Side-chain swaps in a minibinder against a HicB family protein

A phenylalanine on a target helix, with isoleucine and valine on neighboring turns, marked the middle of the binding site on this HicB family protein from Methanobacteriales. An 84-residue minibinder was modeled against it. All structures and binding outcomes were computed, not measured.

Target sequence: MQIKLELPIEITQEDEIVMAICPIFNVGSQGNTENEALDNAREALEIYLEDKDIQRQNIDKIFKYAVSFIFTDKKRKIIDDLNHPEHQVELDVEFNAFSETSNPVIA

Starting binder sequence: SEEKKREFERRFNRLKRKFKREVKKRDLSPETRRFAKQVEKSFDNLLNLVVDIFDEVTEEEREKFLNYVEKVFDHLLEEFDKEQ

In silico complex, binder last:
């Protein structure tokens, strides 16, 4: 089942490096530009969330940020809390947390 | 309105009861049963968040929420059947 998520990203700049970190999962990346850092963070989050054990451990967060996406920005802030960063990424997650197989990455 | 809120809650509870019955019918591992209960609890928590702002959400948004819950439950039952 494909689940669409919209995840907040905190951008910081240290010298010539732009860092993009999702505070929800504490996963991020970096780049030479803001757009590069965001795209790299999206890819890192996609890889992180492909793991079935990670999905099982974070079901509340996954469903929250999937369901909150149904609502308009104003209502979403009420659901997610007011500390929503200015930046976000959208990604699709293959939801497989229910599988009994131990190694979904191989298949 | 209170009447629409109660109907929304009843519709959610119907989906959850159906899911509980379908899980109970299956010979599932203890781990899979615990996972099914985690999903139920997660959607209970989300229901409470939506109910807290019920008068501010649209009927379309309420329908999308219930449809999402149903899709997840149906998908999980299909995947549980693949695990024997």
């Amino acid at each position: 089942m494909q689940i669409k998520l919209e995840l907040p990203i905190e951008i910081t700049q240290e010298d010539e490096i732009v860092m993009a970190i999702c505070p929800i999962f504490n996963v991020g990346s970096q780049g030479n530009t803001e757009n590069e850092a965001l795209d790299n963070a999206r890819e890192a989050l996609e890889i992180y969330l492909e793991d079935k054990d990670i999905q099982r451990q974070n079901i509340d967060k996954i469903f929250k940020y999937a369901v909150s996406f149904i609502f308009t920005d104003k209502k979403r802030k009420i659901i997610d809390d007011l500390n929503h960063p200015e930046h976000q990424v959208e990604l699709d997650v293959e939801f497989n947390a229910f599988s009994e197989t131990s190694n979904p990455v191989i298949a | 309105s209170e009447e629409k809120k109660r109907e929304f809650e009843r519709r959610f509870n119907r989906l959850k009861r159906k899911f509980k019955r379908e899980v109970k019918k299956r010979d599932l591992s203890p781990e899979t049963r615990r996972f099914a209960k985690q999903v139920e609890k997660s959607f209970d928590n989300l229901l409470n968040l939506v109910v807290d702002i019920f008068d501010e959400v649209t009927e379309e948004e309420r329908e999308k929420f219930l449809n999402y819950v149903e899709k997840v439950f149906d998908h999980l039952l299909e995947e549980f059947d693949k695990e024997q």

That phenylalanine, target F63, lay beneath the binder's second and third helices. The site extended to target F71 and K75 in one direction, and to strand residue M1 and loop residue F98 in the other. Each variant made its swaps in the running best, initially the starting binder, and was compared with it.

The first variant was E56A+F80L. Binder E56, in helix 2, had a backbone hydrogen bond to target K75, and binder F80, in helix 3, rested on target F98. The variant underperformed in silico and was dropped. Both contacts survived, leaving the result unexplained, although leucine may have covered the F98 ring less fully.

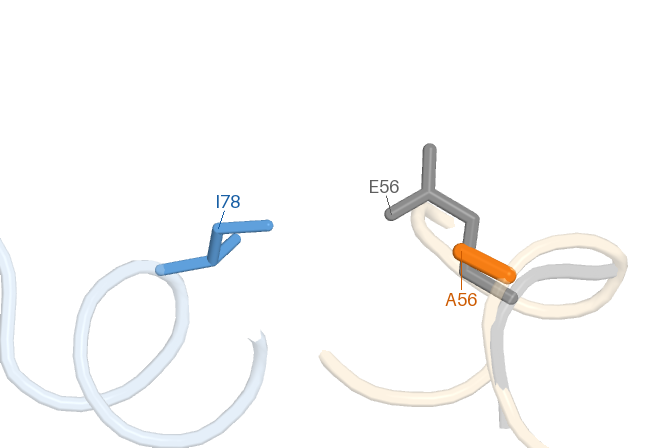
E56A near target I78, with the old side chain gray, the new one orange and target residues blue. These views use one predicted model apiece and draw its polar contacts as dashes; some don't hold up in repeat predictions, and the text doesn't count them.

In L49M+V57F, binder L49 of helix 2 had only grazed target I79, while loop residue V57 lay against target F71. Predicted binding was weaker. The new phenylalanine still met F71, but the methionine found no lasting partner and binder I53 lost target I79. Extra bulk may have shifted this end of helix 2.

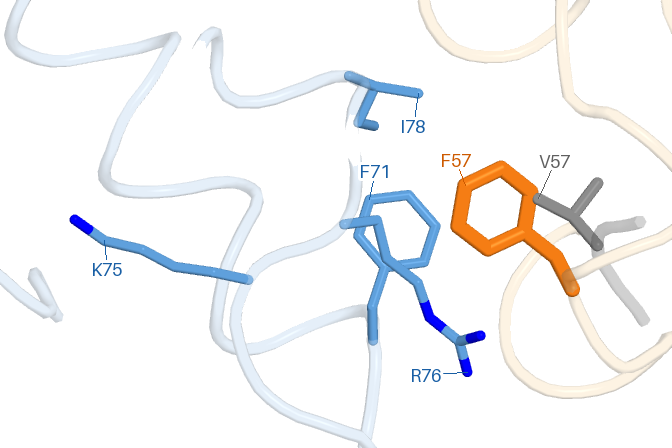
V57F with target F71, K75, R76 and I78.

T58L+E79I replaced a binder loop threonine that brushed target K75 and a helix 3 glutamate lying against target F98. It underperformed in silico. The new residues made the same contacts as the old, so the added hydrophobicity found no new partner and the decline had no evident cause.

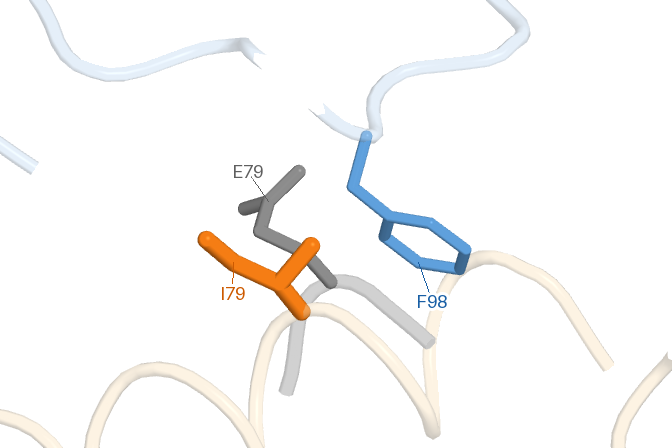
E79I beside target F98.

V57Y+T58Q altered adjacent binder loop residues, which had contacted target F71 and, faintly, K75, respectively. Predicted binding weakened. The tyrosine lay against target T72 and K75 instead of F71, and the glutamine held no contact. Taken with V57F, this suggested that a ring fitted the loop less well than valine.

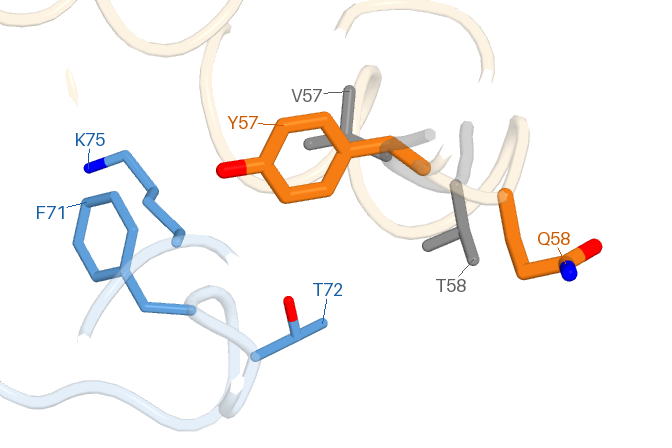
V57Y+T58Q with target F71, T72 and K75.

V50L+E83Q changed a helix 2 valine touching target F71 and a glutamate near the binder's C-terminus that skimmed target S99. Predicted binding was essentially unchanged, and the starting binder was retained. Leucine kept F71, while glutamine lay against target F98 and hydrogen-bonded to its backbone. Losses elsewhere, including binder F35 with target R56, may have offset that gain.

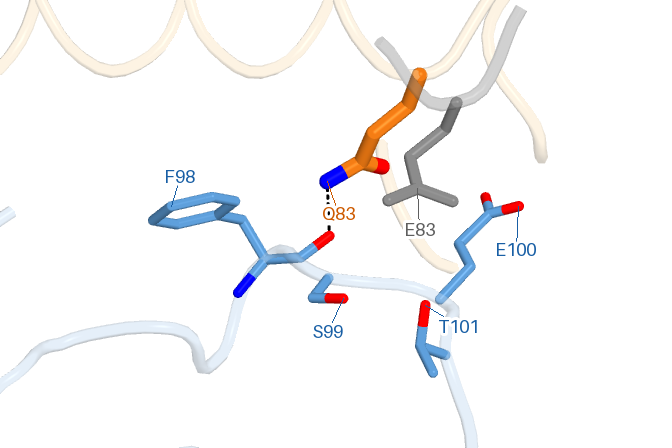
E83Q with target F98, S99, E100 and T101.

Y68F+E83L paired a swap at the same glutamate with one at binder Y68, which sat in helix 3 against target A66 and V67. This variant outperformed the start in silico and became the running best. The phenylalanine kept those partners and added target M1, I3 and F63, while the leucine reached target F98. Losing the hydroxyl plausibly let the ring settle into a nonpolar pocket, though either swap could have supplied the gain.

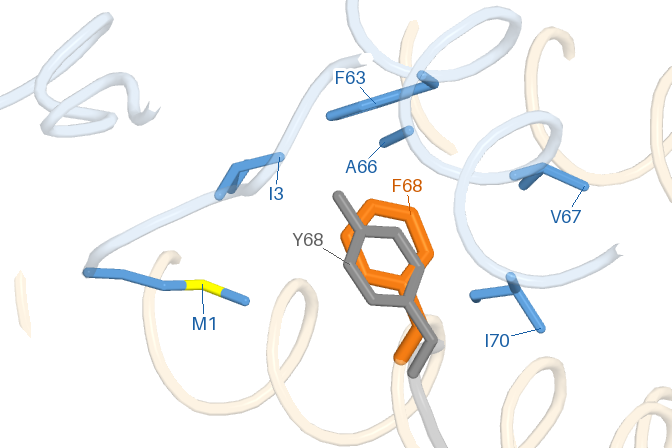
Y68F among target M1, I3, F63, A66, V67 and I70.

V50G+F68L trimmed binder V50, which faced target F71, and the ring now set among target M1, I3, F63, A66 and V67. It performed about equally in silico and was not adopted. Glycine scarcely reached F71, and leucine left the pocket for target I70. New contacts, from binder I53 to target F71 and binder K71 to target M1, may have compensated.

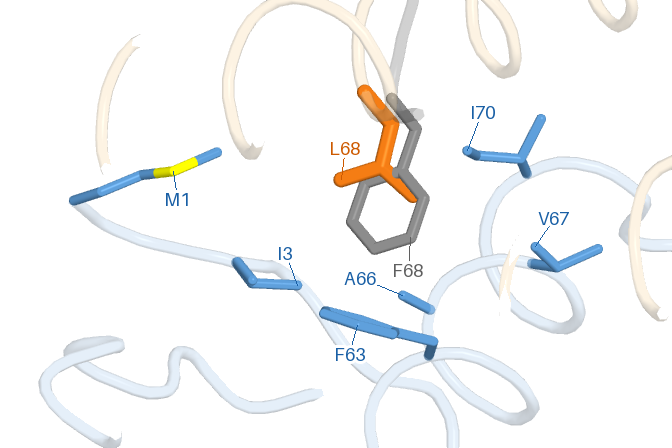
F68L with target M1, I3, F63, A66, V67 and I70.

In T32V+E59K, binder T32 of helix 2 had lightly touched target F98, and binder E59 of helix 3 had no regular partner. Predicted binding was stronger, and both swaps were carried forward. Valine now rested on F98, and binder E79 gained contact with target N96 and a hydrogen bond to the A97 backbone. A methyl in place of a hydroxyl probably suited the aromatic ring. The lysine stayed clear of the target, but an effect of its charge could not be excluded.

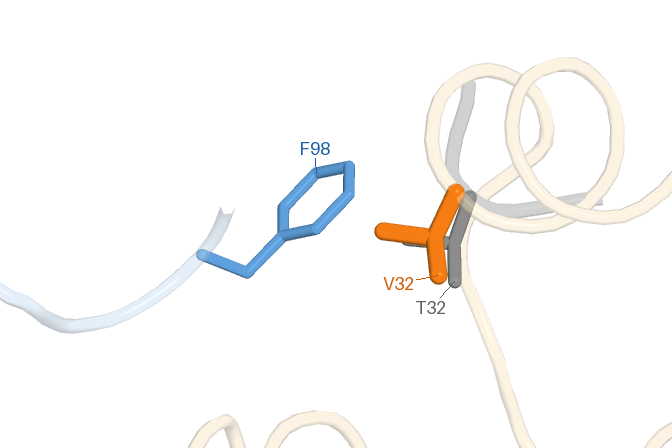
T32V beside target F98.

V72I+F80L changed two helix 3 residues, the valine lying on target M1 and F63 and the phenylalanine on target F98. The pair underperformed in silico. Isoleucine added target I3 and F95, and leucine kept F98, but binder F35 lost target I59 and A97, and binder E61 lost its salt bridge to target K75. The binder may have shifted, although F80L had also appeared in an earlier unfavorable variant.

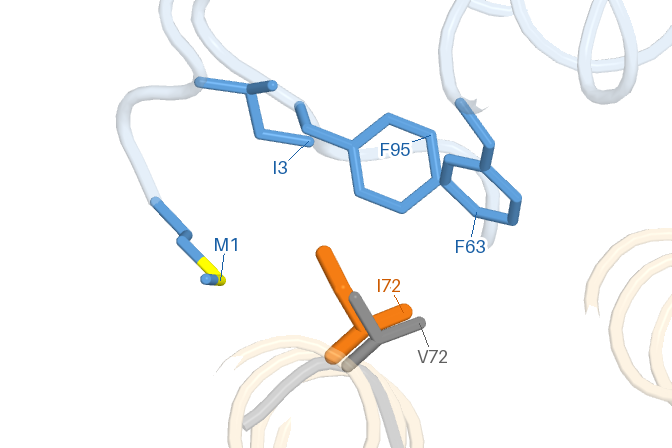
V72I with target M1, I3, F63 and F95.

For I53Q+H75F, binder I53 of helix 2 had been touching target I78. Binder H75, in helix 3, met target M1 and F95 and hydrogen-bonded to N96 and the F95 backbone. Predicted binding came out weaker. Glutamine stayed on I78 and phenylalanine kept the nonpolar contacts, but the histidine's hydrogen bonds vanished. A ring without nitrogens could not replace them, a likely part of the cost.

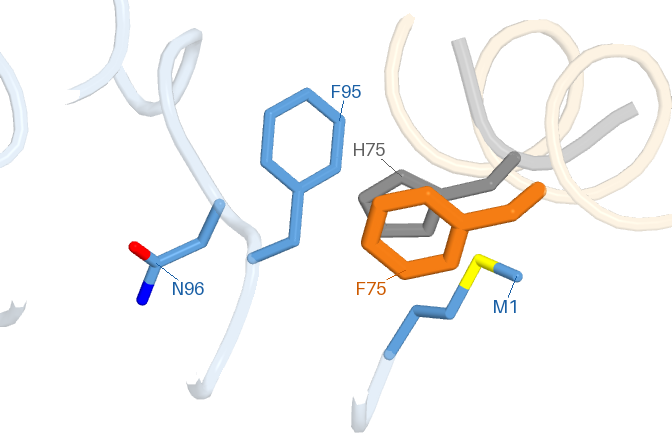
H75F with target M1, F95 and N96.

V50R+L83K put positive charges where binder valine and leucine had met target F71 and F98, respectively. Predicted binding was far weaker. Arginine still lay along F71, whereas lysine left F98 and only grazed target E100. Uncovering one aromatic ring while placing a charge against another probably both hurt.

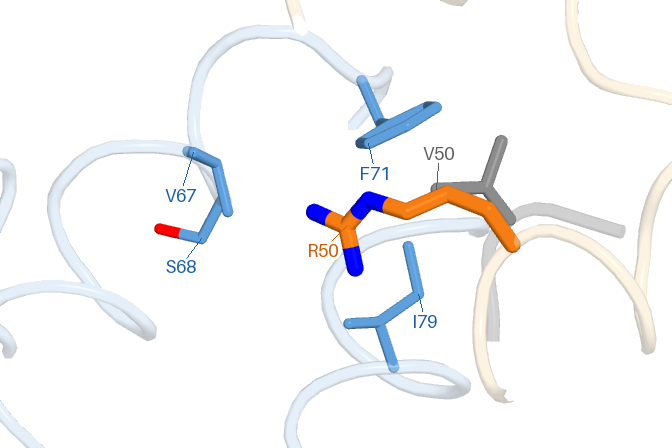
V50R with target V67, S68, F71 and I79.

V50F+K71R revisited the binder valine facing target F71, along with a helix 3 lysine in faint contact with target M1. Predicted binding held level, and the running best stayed. Phenylalanine reached target V67 as well as F71, and arginine settled against M1. Position 50 thus seemed tolerant of size among uncharged side chains.

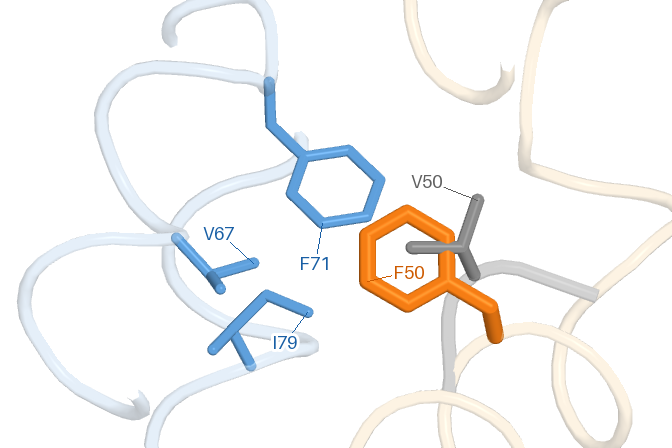
V50F with target V67, F71 and I79.

In E56P+L76F, binder E56 by then had no persistent target partner, and helix 3 residue L76 just reached target F95. The variant underperformed in silico. Proline's backbone hydrogen-bonded to target K75 and the new ring met target F63 and F95, but binder V32, F35 and V39 lost target F98, A97 and I59, respectively. The ring may have pushed helix 2 aside, or the proline may have strained it.

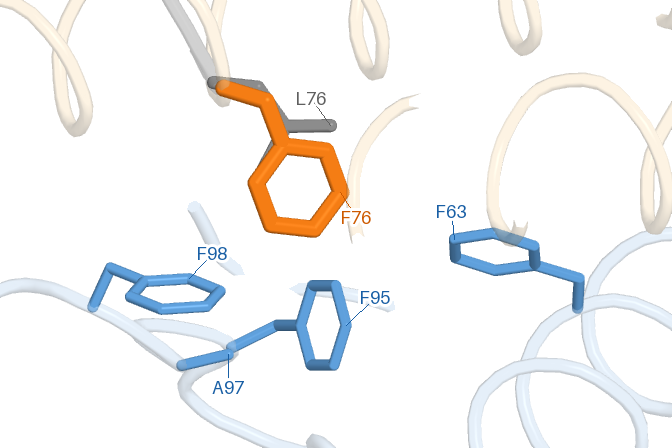
L76F with target F63, F95, A97 and F98.

Q38I+F43E altered helix 2, where binder Q38 skimmed target I59 and binder F43 lay against target F63. Predicted binding was weaker. Isoleucine found no partner, glutamate remained beside F63, and binder V39 lost both I59 and F63. A carboxylate in this hydrophobic center was probably costly to shield from water.

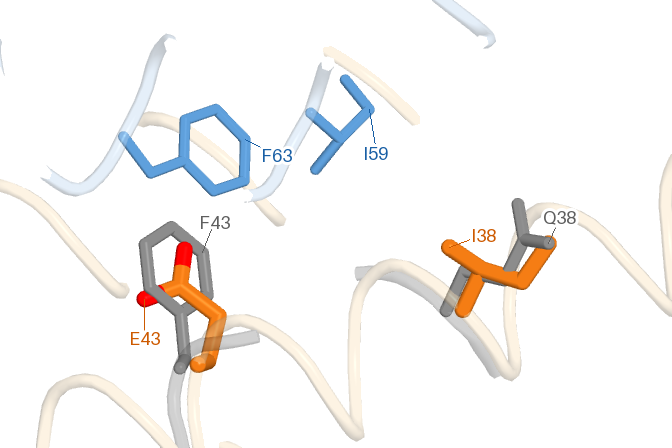
Q38I+F43E with target I59 and F63.

V72A+L83M replaced the binder valine on target M1 and F63 and the leucine on target F98. It underperformed the running best in silico. Methionine preserved the F98 contact, but alanine reached only M1, possibly leaving a gap over F63. The salt bridge from binder E61 to target K75 was also lost.

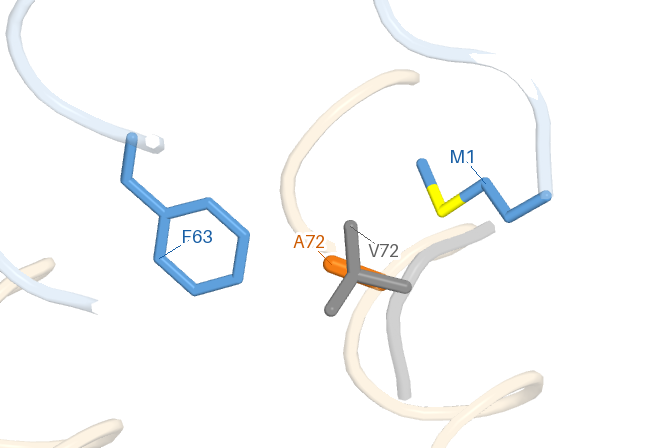
V72A with target M1 and F63.

F65V+F68V exchanged two helix 3 rings, binder F65 on target V67 and binder F68 in the pocket running from target M1 to V67. The variant underperformed by a wide margin in silico. Both valines made only glancing contacts, and binder L46 lost target F63 and K64. Since a variant with F68L had held level, the likely problem was valine's shorter reach, its poorer fit to a helix, or the removal of both rings together.

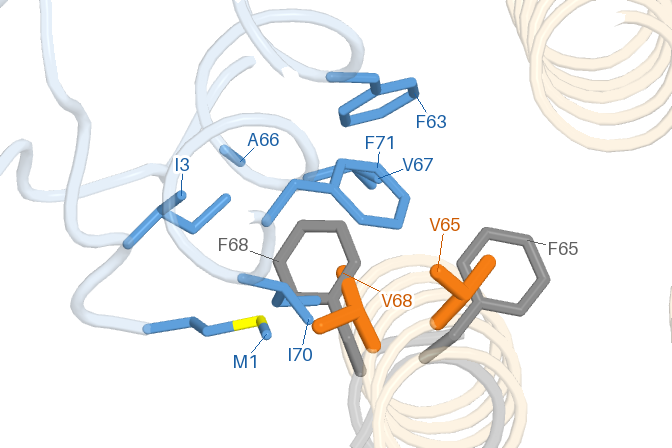
F65V+F68V with target M1, I3, F63, A66, V67, I70 and F71.

K64A+V72F changed helix 3 at a lysine lying along target I70 and at the valine on target M1 and F63. Predicted binding was weaker. Alanine gave up I70. Phenylalanine added target I3, I59 and F95, yet binder F35, V39 and L46 lost target A97, I59 and K64, respectively. Valine may have been the best-fitting size at position 72, though every replacement there came with a second swap.

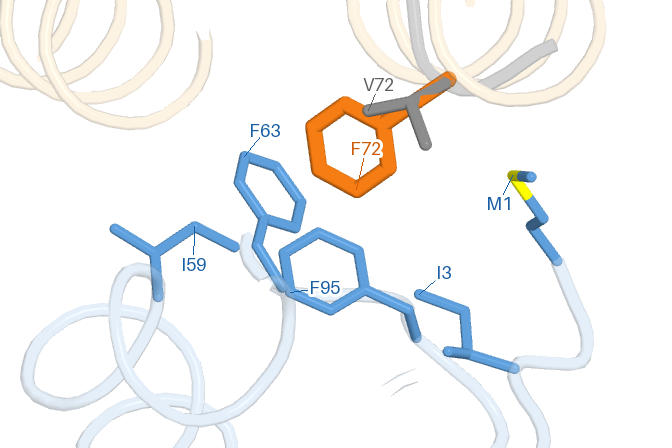
V72F with target M1, I3, I59, F63 and F95.

The best design overall was T32V+E59K+Y68F+E83L, and its predicted binding was far stronger than that of the starting binder.

Final binder sequence: SEEKKREFERRFNRLKRKFKREVKKRDLSPEVRRFAKQVEKSFDNLLNLVVDIFDEVTKEEREKFLNFVEKVFDHLLEEFDKLQ

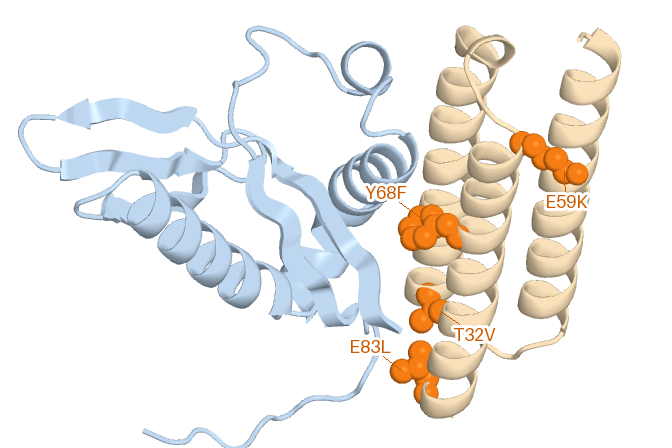
The final complex, with the target pale blue, the binder pale orange and side chains that differ from the start as orange spheres.

The predictions favored a continuous nonpolar face over target I59, F63 and V67, supplied by binder F35, V39, F43, L46 and F65. Beside it, they favored phenylalanine over tyrosine at 68, reaching toward target M1 and I3, and valine at 72. Target F98 was best covered by binder V32, F35, F80 and L83, while target F71 suited a compact V57 and an uncharged residue at 50.

The favored design kept polar groups where they had partners: binder S42 with target D60, E61 with target K75, and H75 and E79 with the target's F95–S99 stretch. With the caveat that swaps were only tested in pairs, the predictions disfavored new charges facing the target's aromatic rings, shrinking both 65 and 68, losing the hydrogen bonds at 75, and added bulk at 57, 72 or 76.